# Designing a minibinder against a Burkholderia DUF1413 protein

How do you cover a surface that is neither simply oily nor simply polar? This site on the DUF1413 domain-containing protein of the Burkholderia cepacia complex mixes hydrophobic side chains with acids, hydroxyls and loop backbone. Burying carbon is generally favorable, but a polar group stripped of its water needs a new partner. Our starting point is a helical minibinder of 86 residues.

Target sequence: MLKIEANLPDDLAAALLTAAANEEMSIEEFAIHVFREHLKVSSPAPADIFMSALVMAIEVAGYQPHGKEFVLADLIEPTTWSLLEPGQRKQIGKKFRQKVEKDGVAKFVRRRSDNHAVYARA

Starting binder: SEEEELKELAERLGFDPESQAEFQRLLARYRRVKENGSLEEIVRFRKEMVEFVEKNIKKIKTREALVLLVNLVNKFWVAIMRKLFQ

Predicted structure:
Amino acid sequence: MLKIEANLPDDLAAALLTAAANEEMSIEEFAIHVFREHLKVSSPAPADIFMSALVMAIEVAGYQPHGKEFVLADLIEPTTWSLLEPGQRKQIGKKFRQKVEKDGVAKFVRRRSDNHAVYARA
Amino acid sequence: SEEEELKELAERLGFDPESQAEFQRLLARYRRVKENGSLEEIVRFRKEMVEFVEKNIKKIKTREALVLLVNLVNKFWVAIMRKLFQ
């Protein structure tokens, strides 16, 4: 593993903190994400795994009792969840919300202090 | 059937003898959970399934095998979650 240490100009540091927060990532996670995008290094999780996790999450959401609150990460098998990069987790969250709200399965209700989106089974 | 799909995935994965025996025990627990599904049995199945995945994911050498393992494990996970919230 390569460790990198750098002193950032104040304007870049502020922008980095803001961008990472907007992507719901730590600074380290976001920096790694930017390096991968810029250097065109592939994500470790294949698209098939991403789609399997999404389909699984949607199916499991449908098994929740009506009115029960839950977060996406609890619907996905833990090892499968761990294979997703932070950017993929954000992307699966967007697609999950779009599908469950369109189908009337669940609705976004709030965001927790740890930034997890909370849904209620419709 | 879900069980036939699980067996096909396991066959394609080509588990070593130890992992194949573990898979057969998981399959037996899957059948039991589907029919009876006591909370204790569901919790035990979940624990054993997670341990099986963690062990076998380290043995995966190809992208294709990783996808097969995830698909197999997701079928077990859905069965667990369906029973927990039935």

All structures and outcomes here are computed predictions, untested by experiment.

The binder's fourth helix lies along the site, reaching from target Pro46 and Ile49, past Met56, to Tyr63 and Pro65. From the third helix, binder Val53 and Ile57 rest on target Thr79 and Leu83. Each design is built from, and compared with, the best one so far, called the reference.

Design 1. With p.Trp77Val, in the fourth helix, predicted affinity falls. Binder Trp77 lies against target Met56 and the stretch from Leu75 to Pro78, and hydrogen bonds to the Leu75 backbone. The valine version cannot be placed reliably on the target, plausibly because valine offers neither the broad ring nor its hydrogen bond donor. The starting binder remains the reference.

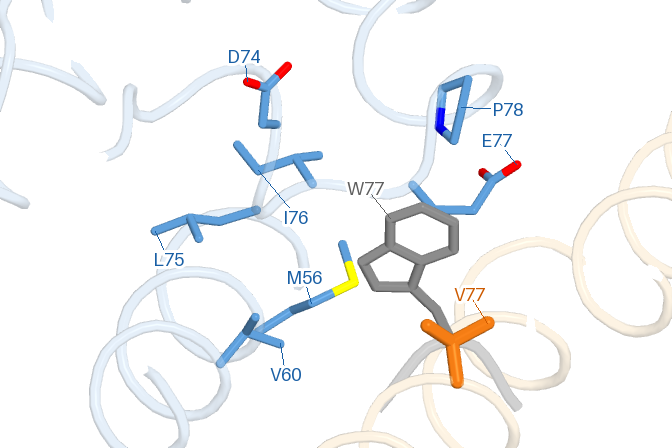
The p.Trp77Val variant overlaid on the reference pose, with the old side chain gray, the new one orange and target residues, including Met56 and Leu75 to Pro78, blue. Here and below, any dashes link polar atoms that lie close in one sampled model; the description keeps to bonds found in a majority of the models.

Design 2. Together, p.Arg46Tyr, p.Leu66Ala and p.Val73Ala leave the ranking about the same. In the third helix, binder Tyr46 grazes target Pro78, whereas the arginine had no lasting contact. In the fourth, Ala66 gives up leucine's contact with target Ile49, Ala73 still meets target Glu77, and the unedited Val70 picks up target Thr80. Gains and losses may cancel, or each may be small. None of the edits is kept.

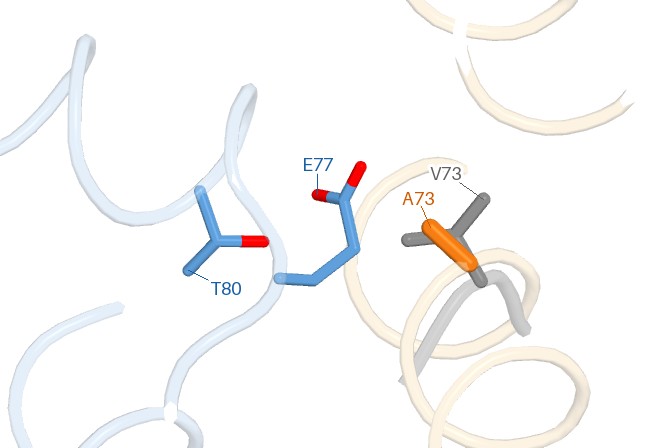
The p.Val73Ala edit beside target Glu77 and Thr80.

Design 3. The single edit p.Leu66Phe is expected to hurt. Leucine sits against target Ile49, while phenylalanine leaves the complex without a dependable arrangement. Since alanine is tolerated here, at least alongside other edits, the trouble may be fitting a rigid ring more than losing leucine's contact. Leu66 stays.

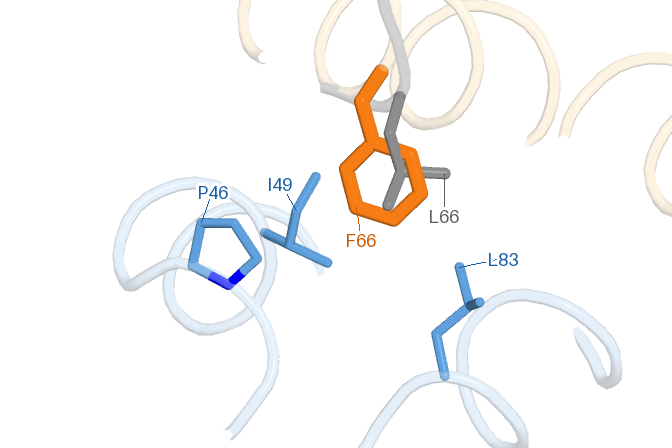
The p.Leu66Phe edit with target Pro46, Ile49 and Leu83.

Design 4. A binder carrying p.Trp77Lys ranks worse and is set aside. Lysine could in principle pair with target Glu77, but no convincing complex emerges. As with valine, the likely cost is losing the ring that covers target Met56 and bonds to the Leu75 backbone.

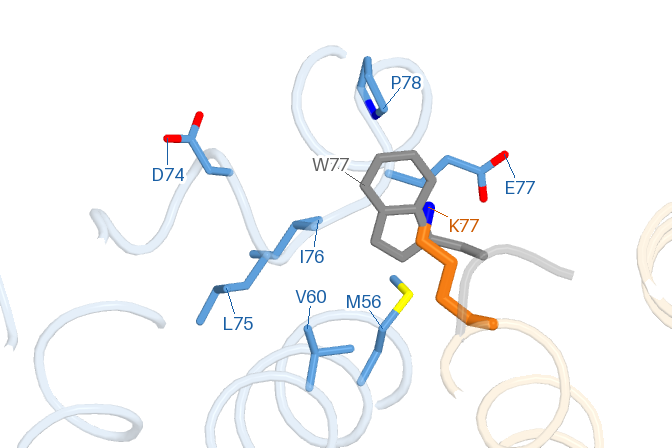
The p.Trp77Lys edit among target Met56, Val60 and Asp74 to Pro78.

Design 5. Predicted affinity falls with p.Asn74Trp. Binder Asn74, in the middle of the fourth helix, touches target Met56 and hydrogen bonds to target Thr80. With tryptophan, the binder's position becomes uncertain. A bulky ring probably cannot fit where the small amide does, and the edit is dropped.

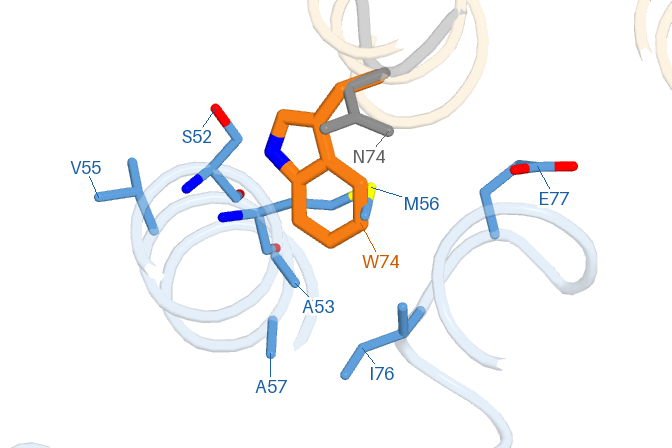
The p.Asn74Trp variant laid onto the reference pose, near target Ser52, Met56, Ile76 and Glu77.

Design 6. The edit p.Leu66Ile ranks worse. The reference's contact with target Ile49 gives way to an unresolved binding mode. Isoleucine is the same size as leucine but branches closer to the backbone, which may suit this helical position poorly. Together with the alanine and phenylalanine results, this suggests that an awkward shape costs more here than an empty space. Leucine is retained.

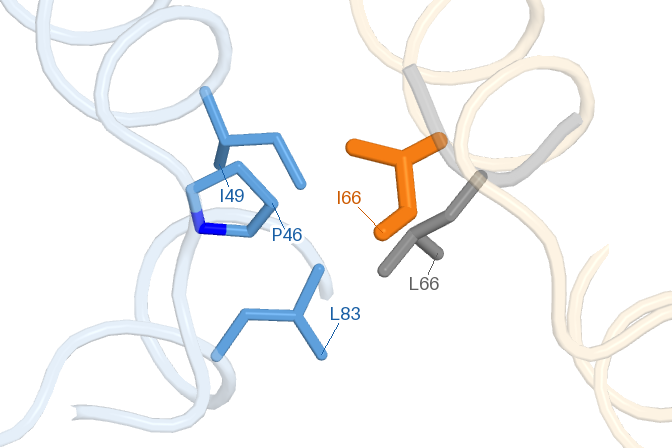
The p.Leu66Ile variant overlaid on the reference pose, with target Pro46, Ile49 and Leu83.

Design 7. Combining p.Arg46Ile, p.Val70Thr and p.Val73Pro is expected to hurt. In the reference, binder Val70 meets target Ile49, Val73 meets target Glu77, and Arg46 has no regular partner. The variant finds no reliable placement. Proline can disrupt a helix, and threonine puts a hydroxyl into a hydrophobic contact, but the blame cannot be assigned to any one edit. All are discarded.

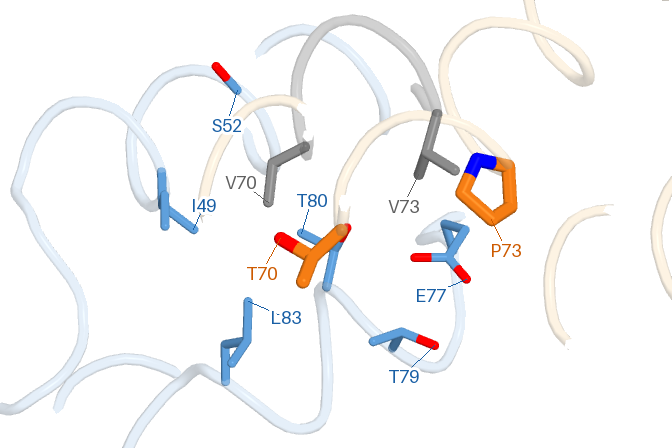
The p.Val70Thr and p.Val73Pro edits laid onto the reference pose, near target Ile49, Glu77 and Thr80.

Design 8. With p.Phe85Tyr, predicted affinity rises. Near the end of the fourth helix, the ring keeps its contacts with target Tyr63, Gln64 and Pro65, and now also touches and hydrogen bonds to target Lys68. The hydroxyl seems to add a polar partner without sacrificing packing, although binder Asn71 loses its hydrogen bond to target Ser52. This design becomes the reference.

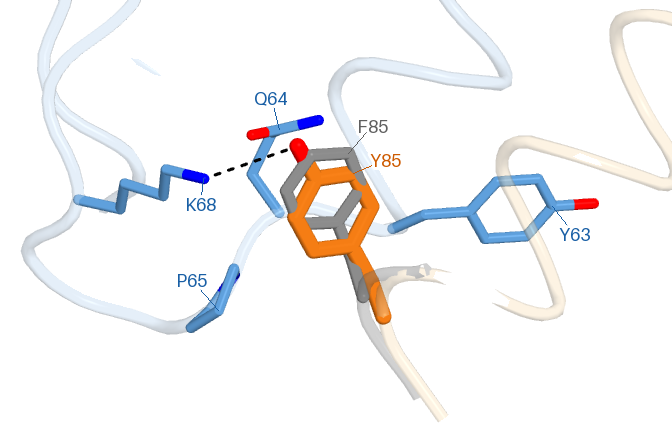
The p.Phe85Tyr edit with target Tyr63, Gln64, Pro65 and Lys68.

Design 9. The edit p.Met81Ala ranks far worse. Binder Met81, one helical turn from Trp77, reaches target Val60, and the alanine version has no trustworthy docked structure. A methyl group is probably too short to fill this hydrophobic space, so methionine stays. Even a modest-looking contact can belong to an important residue.

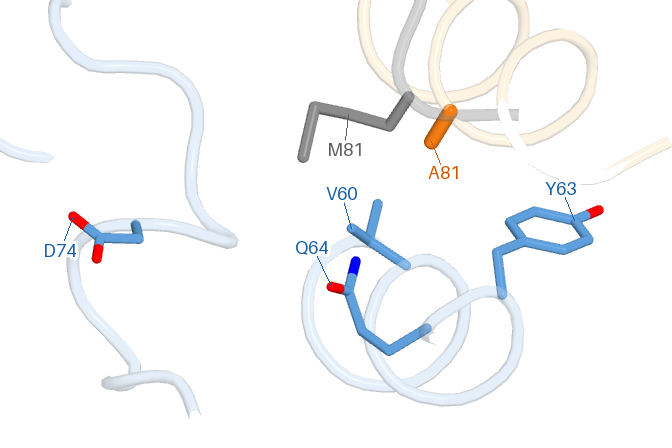
The p.Met81Ala edit with target Val60, Tyr63, Gln64 and Asp74.

Design 10. When p.Trp77Lys is made on the Tyr85 reference, predicted affinity falls sharply. The tryptophan's fit against target Met56 and Leu75 to Pro78 again gives way to an uncertain complex. The new bond at the end of the helix apparently cannot compensate, and Trp77 is kept.

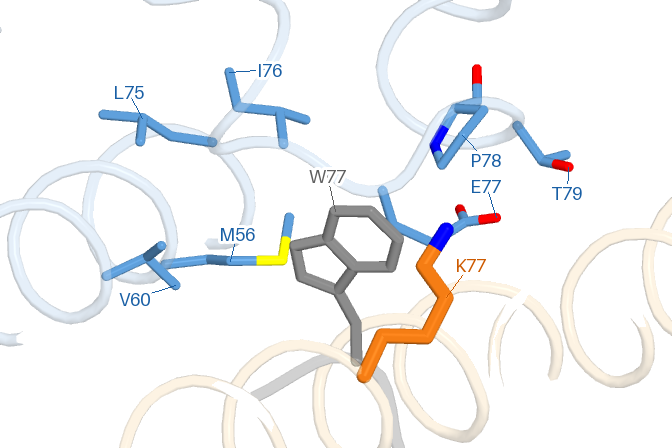
The p.Trp77Lys variant overlaid on the reference pose, with target Met56, Val60 and Leu75 to Thr79.

Design 11. In the third helix, p.Val50Ser is expected to help. Valine only brushes target Glu77, and serine makes no persistent contact. Binder Tyr85 also stops packing against target Lys68, though their hydrogen bond survives. These contacts do not explain the gain, but Ser50 joins the reference.

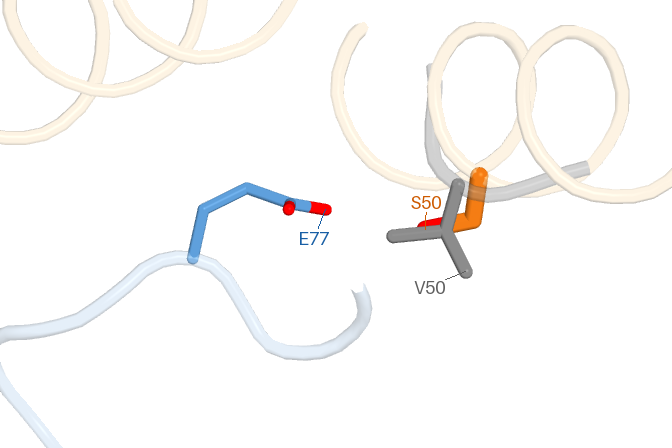
The p.Val50Ser edit beside target Glu77.

Design 12. A binder with p.Asn71Leu ranks better and becomes the reference. Asn71, in the fourth helix, has already lost its hydrogen bond to target Ser52, and both it and leucine only skim that residue. Elsewhere, binder Arg63 gains a hydrogen bond to the backbone of target Pro44. Leucine favors helices more than asparagine does, so the benefit may be indirect.

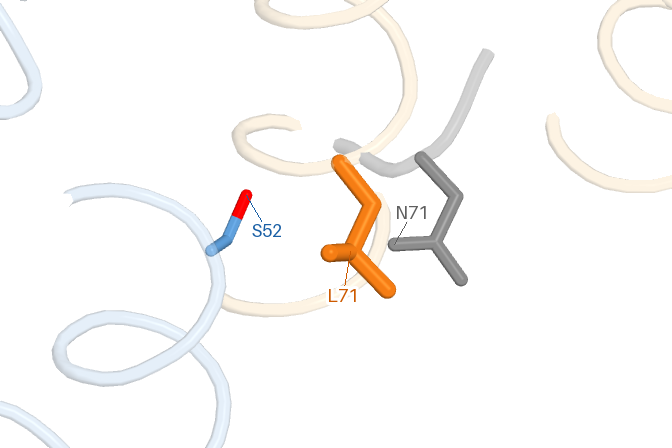
The p.Asn71Leu edit beside target Ser52.

Design 13. Introducing p.Val67Pro is expected to hurt. Valine, early in the fourth helix, nestles against target Pro46, Asp48 and Ile49, while proline retains only Asp48. Binder Arg63 also loses its hold on target Pro44 and Pro46. Proline lacks a backbone NH and may distort this end of the helix. The edit is not kept.

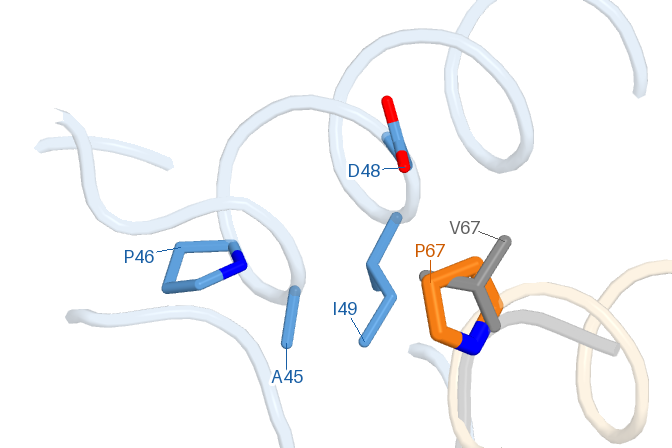
The p.Val67Pro edit with target Ala45, Pro46, Asp48 and Ile49.

Design 14. After p.Val78Ile, predicted affinity is essentially unchanged. Valine, in the fourth helix, contacts target Met56 and Glu59, whereas isoleucine contacts only Glu59. The extra carbon appears to find nothing useful to cover, so the reference keeps valine.

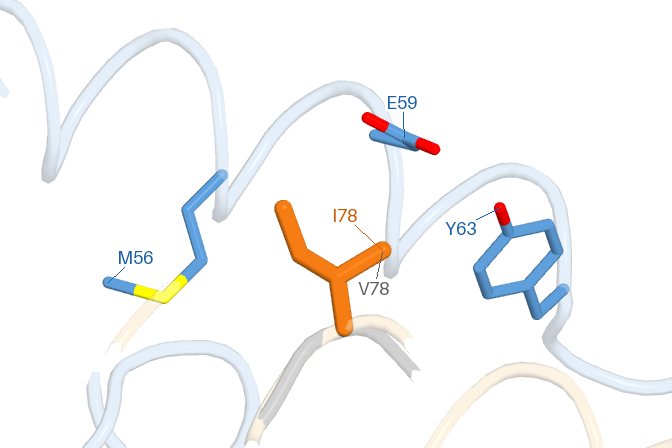
The p.Val78Ile edit with target Met56, Glu59 and Tyr63.

Design 15. The combination of p.Lys61Glu, p.Arg82Tyr and p.Tyr85Met ranks worse. Binder loop position 61 has no stable contact either way, and Tyr82 leans on target Tyr63 as arginine did. Met85 keeps target Tyr63 and Gln64 but loses Pro65 and the hydrogen bond to Lys68, while binder Arg63 loses its bond to target Pro44. Removing Tyr85 is a plausible cause, though it is not tested alone. The reference stands.

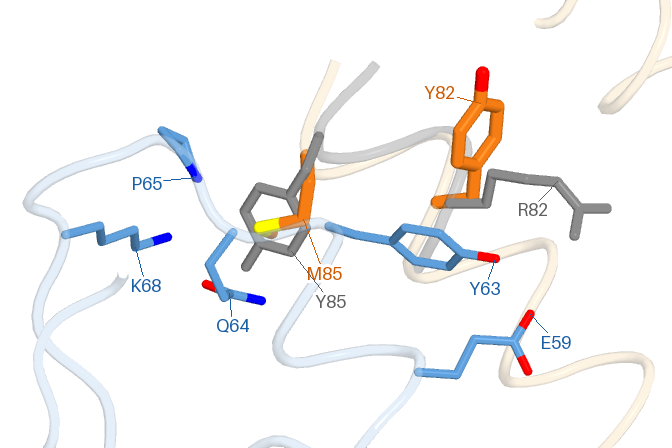
The p.Tyr85Met and p.Arg82Tyr edits with target Glu59, Tyr63, Gln64, Pro65 and Lys68.

Design 16. With p.Phe15Leu, p.Arg63Asp and p.Val70Ile, predicted affinity rises. Binder loop position 15 has no consistent target contact before or after. Asp63 stays against target Pro46 but gives up arginine's hydrogen bonds to target Ser43 and the Pro44 backbone. Ile70 keeps valine's contacts with target Ile49 and Thr80 and extends to Leu83. Fuller hydrophobic packing could explain the gain, but the credit belongs to the set, and all three edits enter the reference.

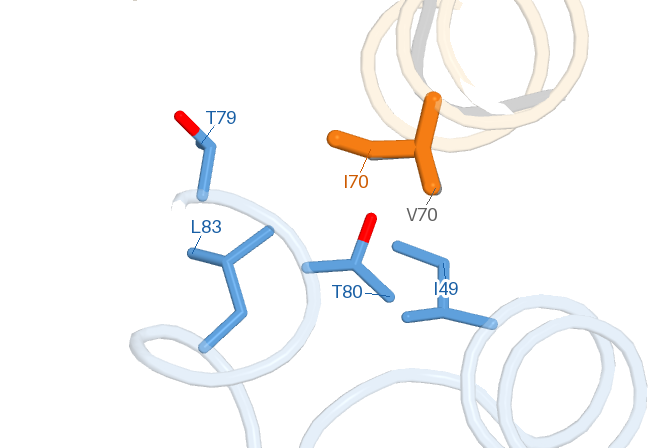
The p.Val70Ile edit with target Ile49, Thr79, Thr80 and Leu83.

Design 17. In the first helix, p.Glu2Val makes no appreciable difference to the ranking. Neither side chain engages the target, as suits a position away from the interface. Glu2 stays.

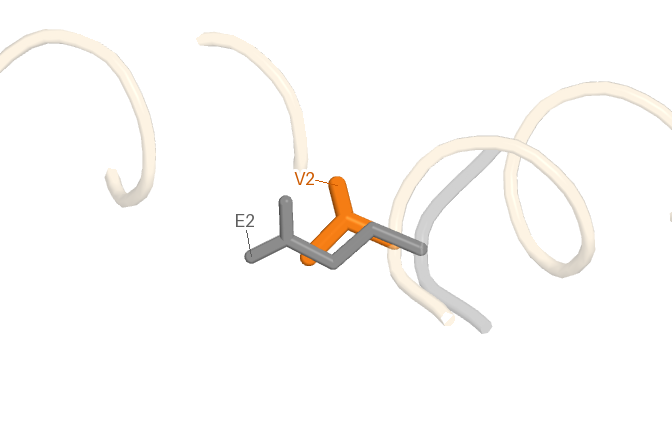
The p.Glu2Val edit, with no target residue close enough to draw.

The best overall is design 16, which ranks far better than the start and has a confidently predicted interface. It carries p.Phe15Leu, p.Val50Ser, p.Arg63Asp, p.Val70Ile, p.Asn71Leu and p.Phe85Tyr.

Final binder: SEEEELKELAERLGLDPESQAEFQRLLARYRRVKENGSLEEIVRFRKEMSEFVEKNIKKIKTDEALVLLILLVNKFWVAIMRKLYQ

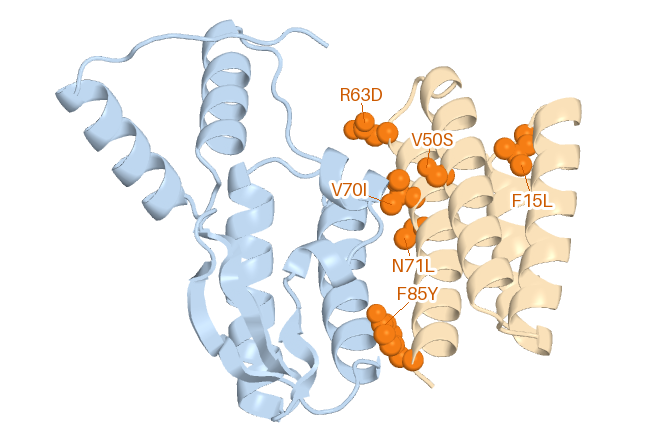
The whole final complex, with the target pale blue, the binder pale orange and side chains that differ from the start as orange spheres.

So what does this target want? The predictions favor a continuous helix with hydrophobic packing and well-placed hydrogen bonds. At its center, binder Trp77 supplies a broad ring against target Met56 and Leu75 to Pro78, and Met81 a long nonpolar reach to target Val60. Binder Asn74 provides a small amide, which in the final model bonds to target Ser52 and Thr80.

At one end, binder position 85 does best with tyrosine, whose ring meets target Tyr63 to Pro65 and whose hydroxyl can reach Lys68. At the other, the aliphatic binder residues Leu66, Val67 and Ile70 gather around target Ile49, although Ile70 is supported only as part of a set. Binder Ser50 and Leu71 are also favored, despite little direct contact.

The predictions argue against shrinking binder Trp77 or Met81, trading that tryptophan for lysine, putting a bulky ring at position 74, or using phenylalanine or isoleucine at 66. They also suggest keeping proline out of the fourth helix, since both designs that place it there rank worse.